Changes to a minibinder against a DUF3572 domain-containing protein

The target was a DUF3572 domain-containing protein from Methylobacteriaceae.

Target sequence: MKGKFTGRHTGRGSNDTSHAENVALAAFNRLIAEPERLAGFLAVTGLRPDTIRQAAAQPGFYAAILDHVSSDEELLLAIAGEIGLDPAEIAAARARLSPEATFEP

Starting minibinder: SKKEREKKLYKILMKVLSLINKGEISKAKEILKEIKKEPNGKEYLEDILNVIEFEYIMIKKQGQILNEKTKKILKNIEIVKELIKKLLQ

All structures and binding outcomes described here were computed, and none was measured in an assay.

As a variant of the starting design, E6R/I57M was predicted to be a much stronger binder. Glu6, in binder helix 1, had grazed target Arg48, whereas Arg6 found no steady partner. In helix 3, Met57 brushed target Arg53 as isoleucine had. Binder Tyr10 and Asn50 lost hydrogen bonds to the target backbone, so the contacts did not explain the gain. This mutant became the template, the design on which further changes were made.

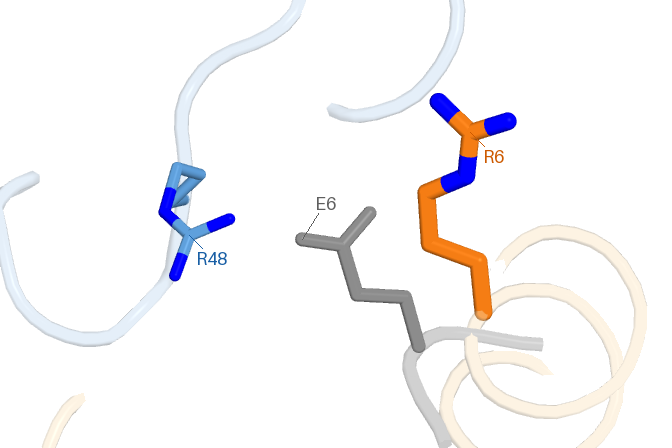
E6R beside target Arg48, with the old side chain in gray, the new one in orange and the target residue in blue. The close-ups each come from a single predicted structure, whose polar contacts are dashed; some don't hold up in repeat predictions, and the text doesn't count them.

L13F/V51A greatly weakened predicted binding. Binder Leu13 had lightly touched target Leu42, and Val51 had rested on target Pro49. The mutant could not be placed reliably on the target. Added bulk at position 13 or lost cover over the proline could have been responsible.

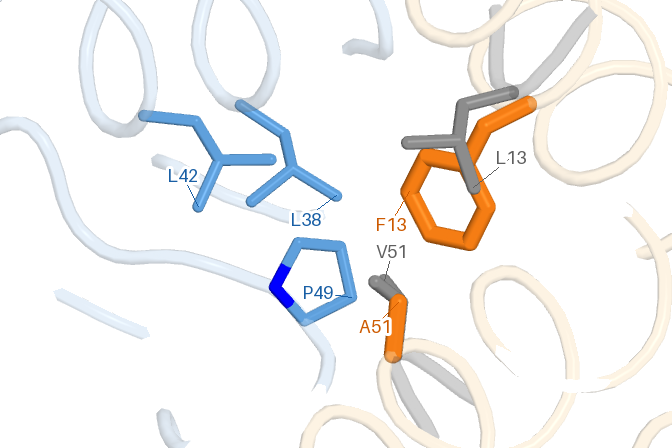
L13F and V51A, overlaid on the template's pose, with target Leu38, Leu42 and Pro49.

Mutant L17F/D47G/E53D/Q64I behaved in the model as a severely compromised binder. In the template, Leu17 lay against target Pro35 and Leu38, Asp47 met target Pro49, and Glu53 formed a salt bridge with target Arg53, while Gln64 had no lasting contact. No dependable complex emerged. Phenylalanine may have crowded its site, or glycine may have loosened helix 3.

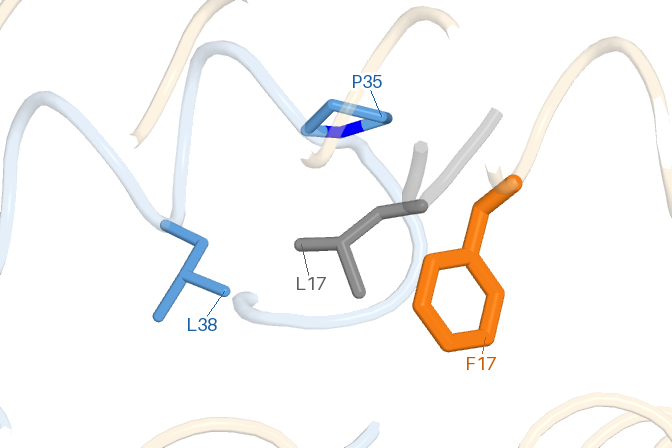
L17F, overlaid on the template's pose, with target Pro35 and Leu38.

In this model, Y10I/F54Y/E55L appeared to leave the binder far worse at binding the target. Binder Tyr10 had covered target Leu42 and Ala43, and Glu55 had leaned on target Ile32. Binder Phe54 had occupied a largely nonpolar pocket formed by target Phe28, Ile52, Arg53, Ala56 and Phe61. Burying a tyrosine hydroxyl there could be costly, although the mutant's placement was too uncertain to show this.

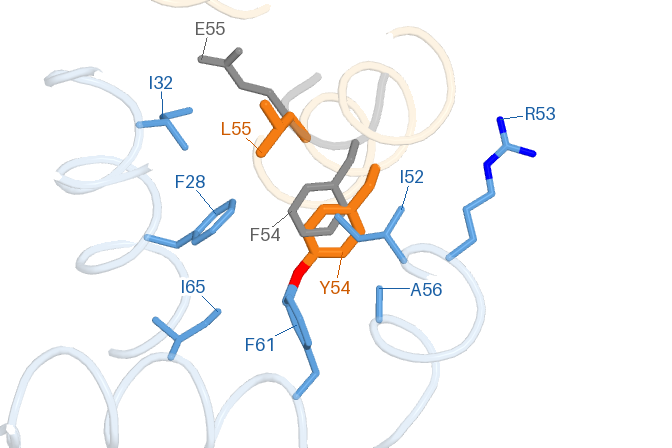
F54Y and E55L with target Phe28, Ile32, Ile52, Arg53, Ala56 and Phe61.

As a variant of the template, Y10L/S18K was a stronger binder by prediction. Binder Leu10 kept the tyrosine's contacts with target Leu42 and Ala43, so a smaller aliphatic group seemed sufficient there. Where Ser18 had only skimmed target Pro35, Lys18 lay along it and reached target Glu36 to form a salt bridge. That pairing plausibly helped, though neither change was tried alone. Binder Met14 lost contact with target Ala39. Both changes entered the template.

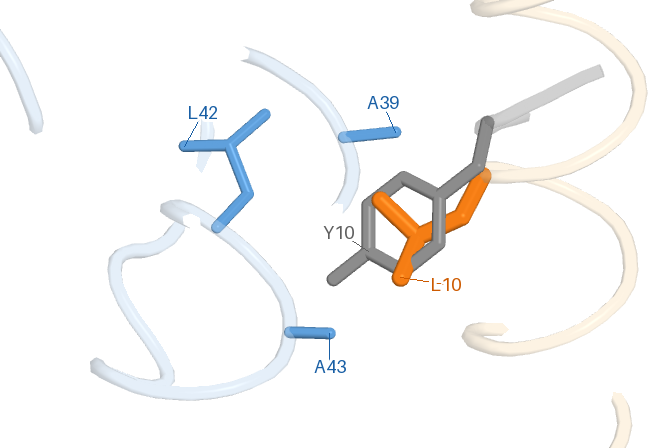
Y10L with target Ala39, Leu42 and Ala43.

R6W/F54L sharply weakened modelled binding. In the current template, Arg6 donated hydrogen bonds to the backbone of target Leu42 and Leu47 and touched Gly46. Trp6 traded these for nonpolar contact with target Leu42 and Pro49. Binder Leu54 still reached target Phe28, Ile52 and Ala56, but no longer Arg53 or Phe61. The missing hydrogen bonds and a less completely filled pocket were both credible causes.

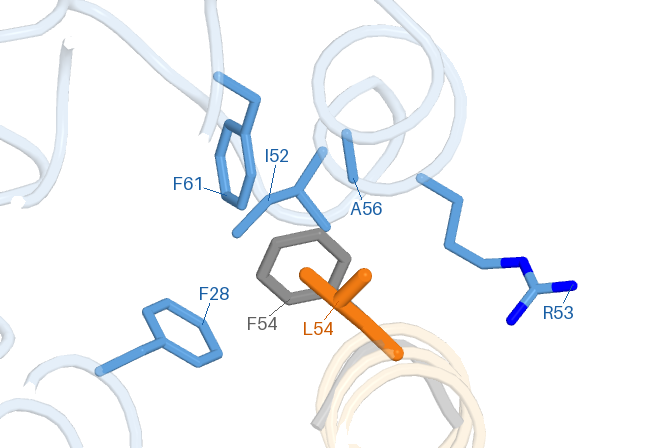
F54L, with the template overlaid on the mutant's pose, among target Phe28, Ile52, Arg53, Ala56 and Phe61.

Mutant F54Y/M57F was computed to be a badly compromised binder. Binder Met57 had lain against target Arg53, at the rim of the pocket holding binder Phe54. The changes added a hydroxyl and a rigid neighboring ring, perhaps more than this region could accommodate, but there was no trustworthy bound structure to inspect.

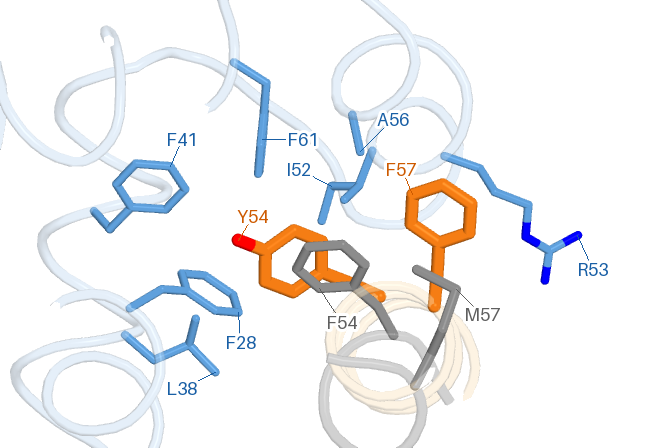
F54Y and M57F with target Phe28, Ile52, Arg53, Ala56 and Phe61.

In the prediction, L10F/M58L/K61F left the binder much worse at binding the target. Binder Leu10 had sat on target Leu42 and Ala43. Met58 had contacted target Phe28, with a hydrogen bond from its backbone to target Asn29, and Lys61 had run along target Leu25 and hydrogen-bonded to target Tyr62. A phenylalanine side chain cannot make the lysine's bond, but with the mutant's position unresolved, no single change could be blamed.

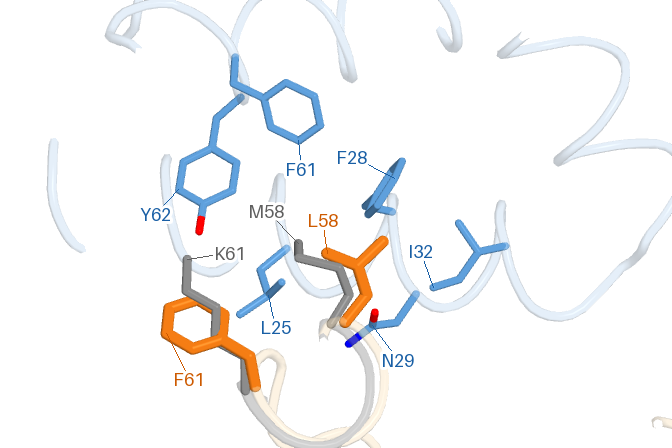
M58L and K61F, overlaid on the template's pose, with target Leu25, Phe28, Asn29 and Tyr62.

Relative to the template, M58L/K61M was predicted to be a far weaker binder. It too lacked a reliable placement, this time with binder Leu10 intact. Branched leucine may have fitted target Phe28 less well than flexible methionine, or the loss of the amine on binder Lys61 may have mattered.

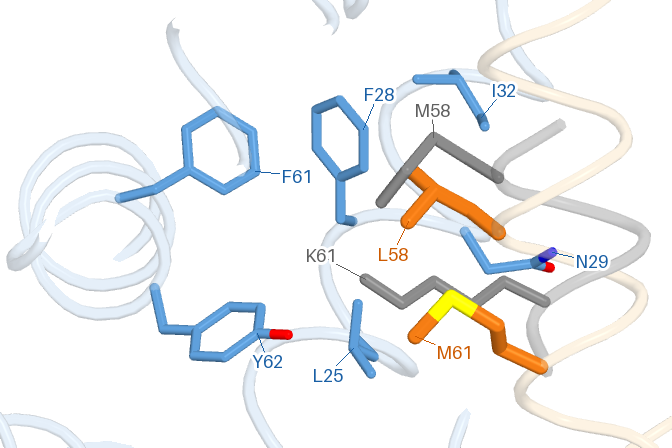
M58L and K61M with target Leu25, Phe28, Asn29 and Tyr62.

R6N/L17F/E53D/F54Y greatly weakened computed binding. The binder shifted on the target. Its Asn6 preserved the backbone hydrogen bonds made by arginine, but Phe17 lost target Leu38, Asp53 had no steady partner, and Tyr54 lost target Ala56 and Phe61. Binder Leu10 also left its patch, while Lys2 and Lys3 picked up contacts with target Gly46 and Val44. The shift suggested that the larger side chains at 17 and 54 did not seat as their predecessors had.

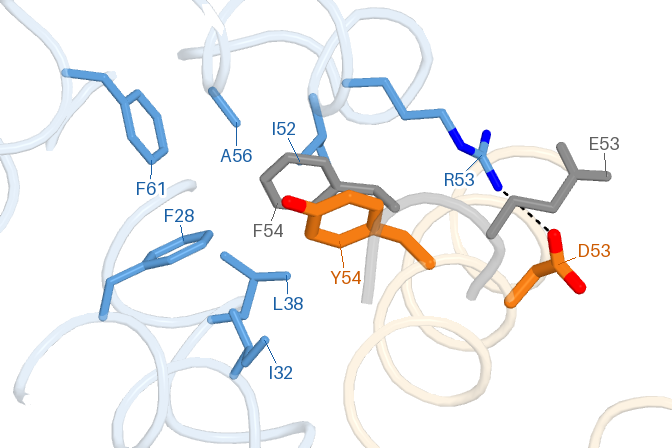
F54Y and E53D with target Phe28, Ile52, Arg53, Ala56 and Phe61.

Mutant L17V/D47T/F54L/I59M behaved as a heavily impaired binder in the model. The changes shortened binder Leu17, which had met target Pro35 and Leu38, and removed the ring of binder Phe54. They also replaced Asp47 beside target Pro49 and Ile59, which had made only glancing contact with target Asn29 and Ile32. No convincing complex resulted. Reduced nonpolar contact was one possible reason, and the modest helix propensity of valine and threonine was another.

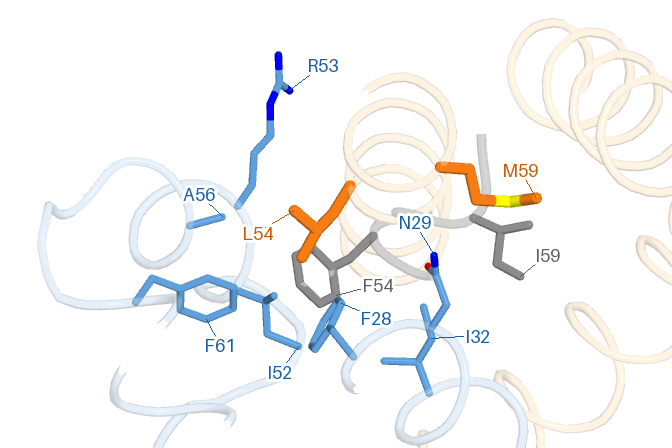
F54L and I59M with target Phe28, Asn29, Ile32, Ile52 and Phe61.

In this model, K61A/Q62N appeared to make the binder far poorer at binding the target. Binder Lys61 and Gln62 had both touched target Leu25, while hydrogen-bonding to target Tyr62 and Asn29, respectively. The shorter replacements may have fallen short of these partners, though the mutant's bound arrangement remained uncertain.

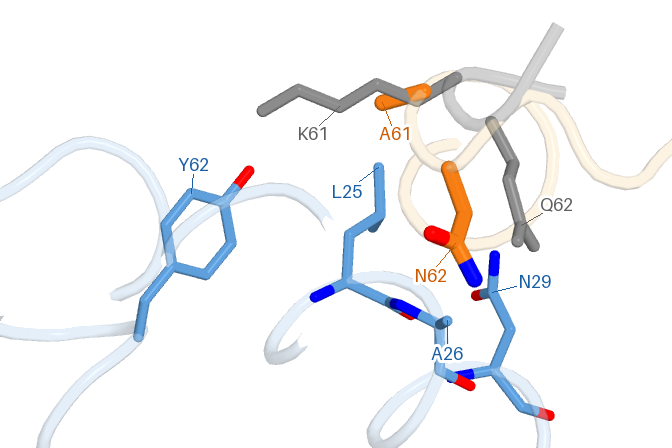
Q62N and K61A, overlaid on the template's pose, with target Leu25, Ala26, Asn29 and Tyr62.

As a variant of the template, E53D/E55V/I59Q was predicted to bind more strongly. Binder Asp53 formed a salt bridge with target Arg53, which Glu53 had only grazed in this template. Gln59 settled against target Ile32, while Val55 touched that residue more lightly than glutamate had. The salt bridge and the removal of a charge beside a nonpolar residue may have outweighed the contacts lost elsewhere, including binder Leu17 with target Leu38 and the bond from binder Lys61 to target Tyr62. All three changes were carried forward.

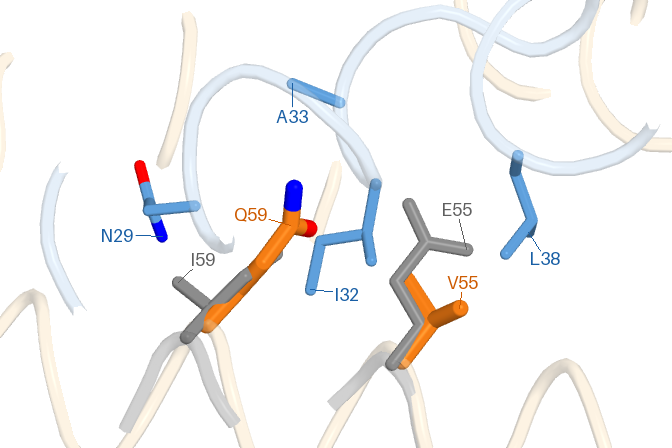
I59Q and E55V with target Asn29, Ile32, Ala33 and Leu38.

M14Q/F54M/Q59H severely weakened predicted binding. Binder Met14 had covered target Pro35 and Glu36, Phe54 had filled its pocket, and Gln59 had rested on target Ile32. The mutant had no well-defined place on the target. Greater polarity at 14 and the loss of the aromatic ring at 54 were plausible contributors.

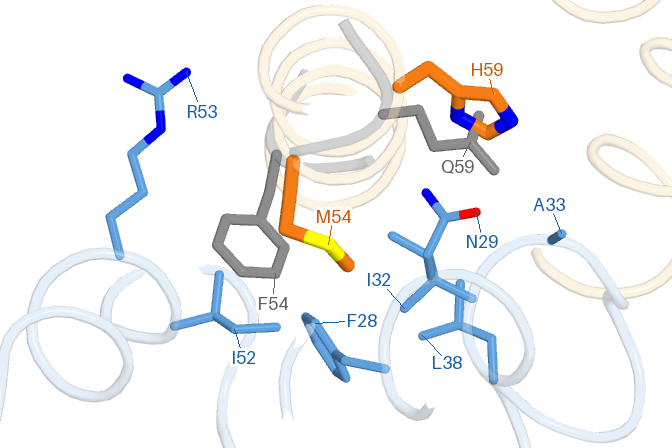
F54M and Q59H, overlaid on the template's pose, with target Phe28, Asn29, Ile32, Ile52 and Arg53.

Mutant K18H/D47K/F54M/Q59K behaved computationally as a greatly compromised binder. Binder His18 made a hydrogen bond to target Glu36 in place of the salt bridge. Met54 retained target Phe28, Ile52 and Ala56 but lost Arg53. Binder Lys47 touched target Pro49 and Asp50, and Lys59 stayed on target Ile32. Since much of the interface survived, the loss may have reflected weaker charge pairing and a flexible chain replacing a broad ring.

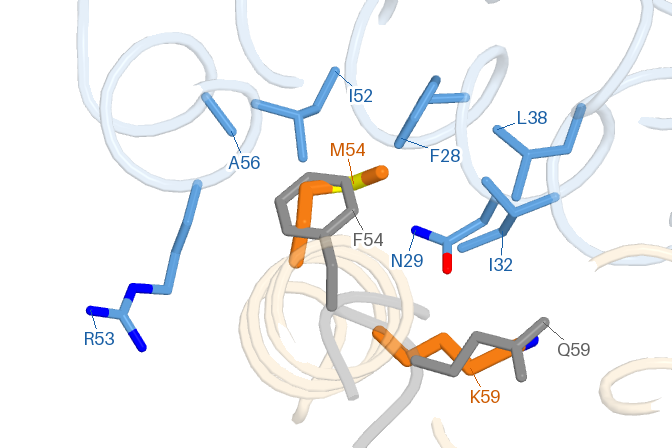
F54M and Q59K with target Phe28, Ile32, Ile52, Arg53 and Ala56.

In this model, M14I/N50Y/V51L/Q62A appeared to leave the binder better at binding the target. Binder Ile14 kept target Pro35 and Glu36 and added Ala39. Tyr50 extended the asparagine's contact with target Pro49 to Asp50, and Leu51 remained on that proline. Ala62 gave up target Asn29 and only brushed Leu25. Elsewhere, binder Asn21 gained a hydrogen bond to the backbone of target Ile32, and Phe54 exchanged target Arg53 for Phe61. Fuller coverage of the target's helix and loop may have explained the gain. This mutant became the template.

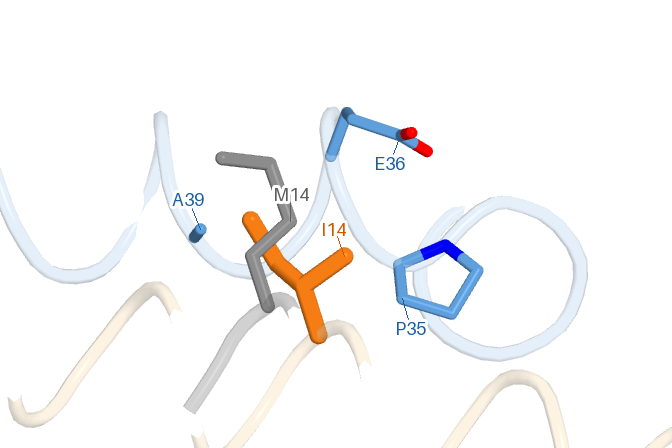
M14I with target Pro35, Glu36 and Ala39.

Compared with that template, I14G/D53Y was a much weaker binder by prediction. Glycine removed the side chain that had covered target Pro35, Glu36 and Ala39, and may have destabilized helix 1. Tyrosine removed the charge that had paired binder Asp53 with target Arg53. Either could have accounted for the absence of a reliable complex.

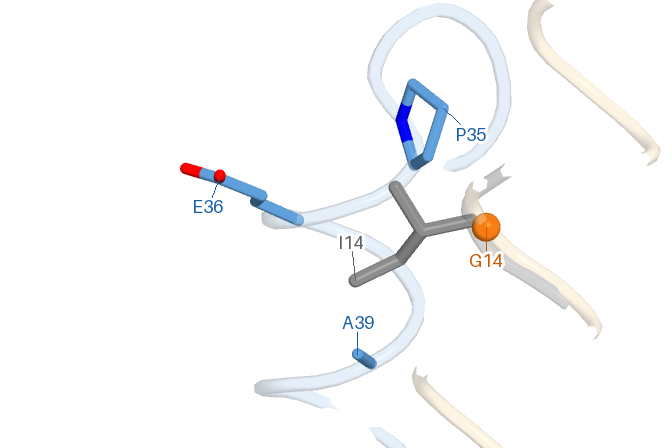
I14G with target Pro35, Glu36 and Ala39.

The best design overall therefore carried E6R, Y10L, M14I, S18K, N50Y, V51L, E53D, E55V, I57M, I59Q and Q62A. It was predicted to bind far better than the starting design, and its interface was modelled with confidence.

Final sequence: SKKERRKKLLKILIKVLKLINKGEISKAKEILKEIKKEPNGKEYLEDILYLIDFVYMMQKKAGQILNEKTKKILKNIEIVKELIKKLLQ

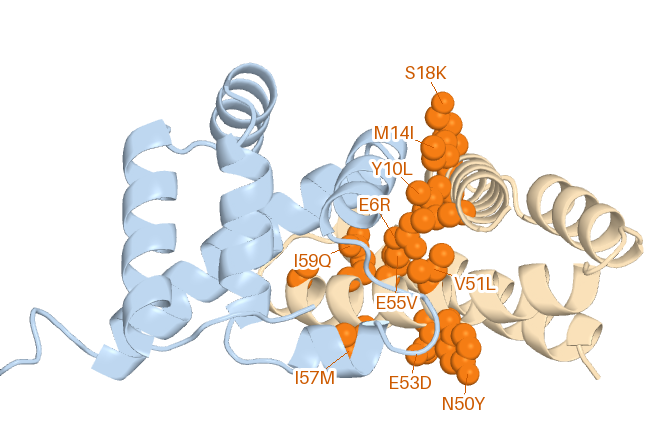
The whole final complex, with the target in pale blue, the binder in pale orange and the side chains that differ from the start as orange spheres.

The predictions favored an interface built from binder helices 1 and 3, although changes always came in groups, so each preference remained an inference. On helix 3, they favored Phe54 in the pocket of target Phe28, Ile52, Ala56 and Phe61, with flexible Met58 against the same target rings. Binder Asp47, Tyr50 and Leu51 covered target Pro49, while acidic Asp53 and nonpolar Met57 engaged target Arg53. Uncharged Val55 and Gln59 suited target Ile32, with the glutamine also hydrogen-bonding to target Asn29, and the long chain of binder Lys61 reached target Leu25.

On helix 1, the predictions favored aliphatic side chains at 10, 14 and 17, facing the target surface from Pro35 to Ala43. Around them were a positive charge at 18 for target Glu36 and hydrogen-bond donors at 6 and 21 for the target backbone. The combinations to avoid, by prediction, were those that put tyrosine, leucine or methionine at 54, introduced glycine into either helix, placed phenylalanine at 10, 13 or 17, replaced Met58 or Lys61, or removed the charges at 18 and 53.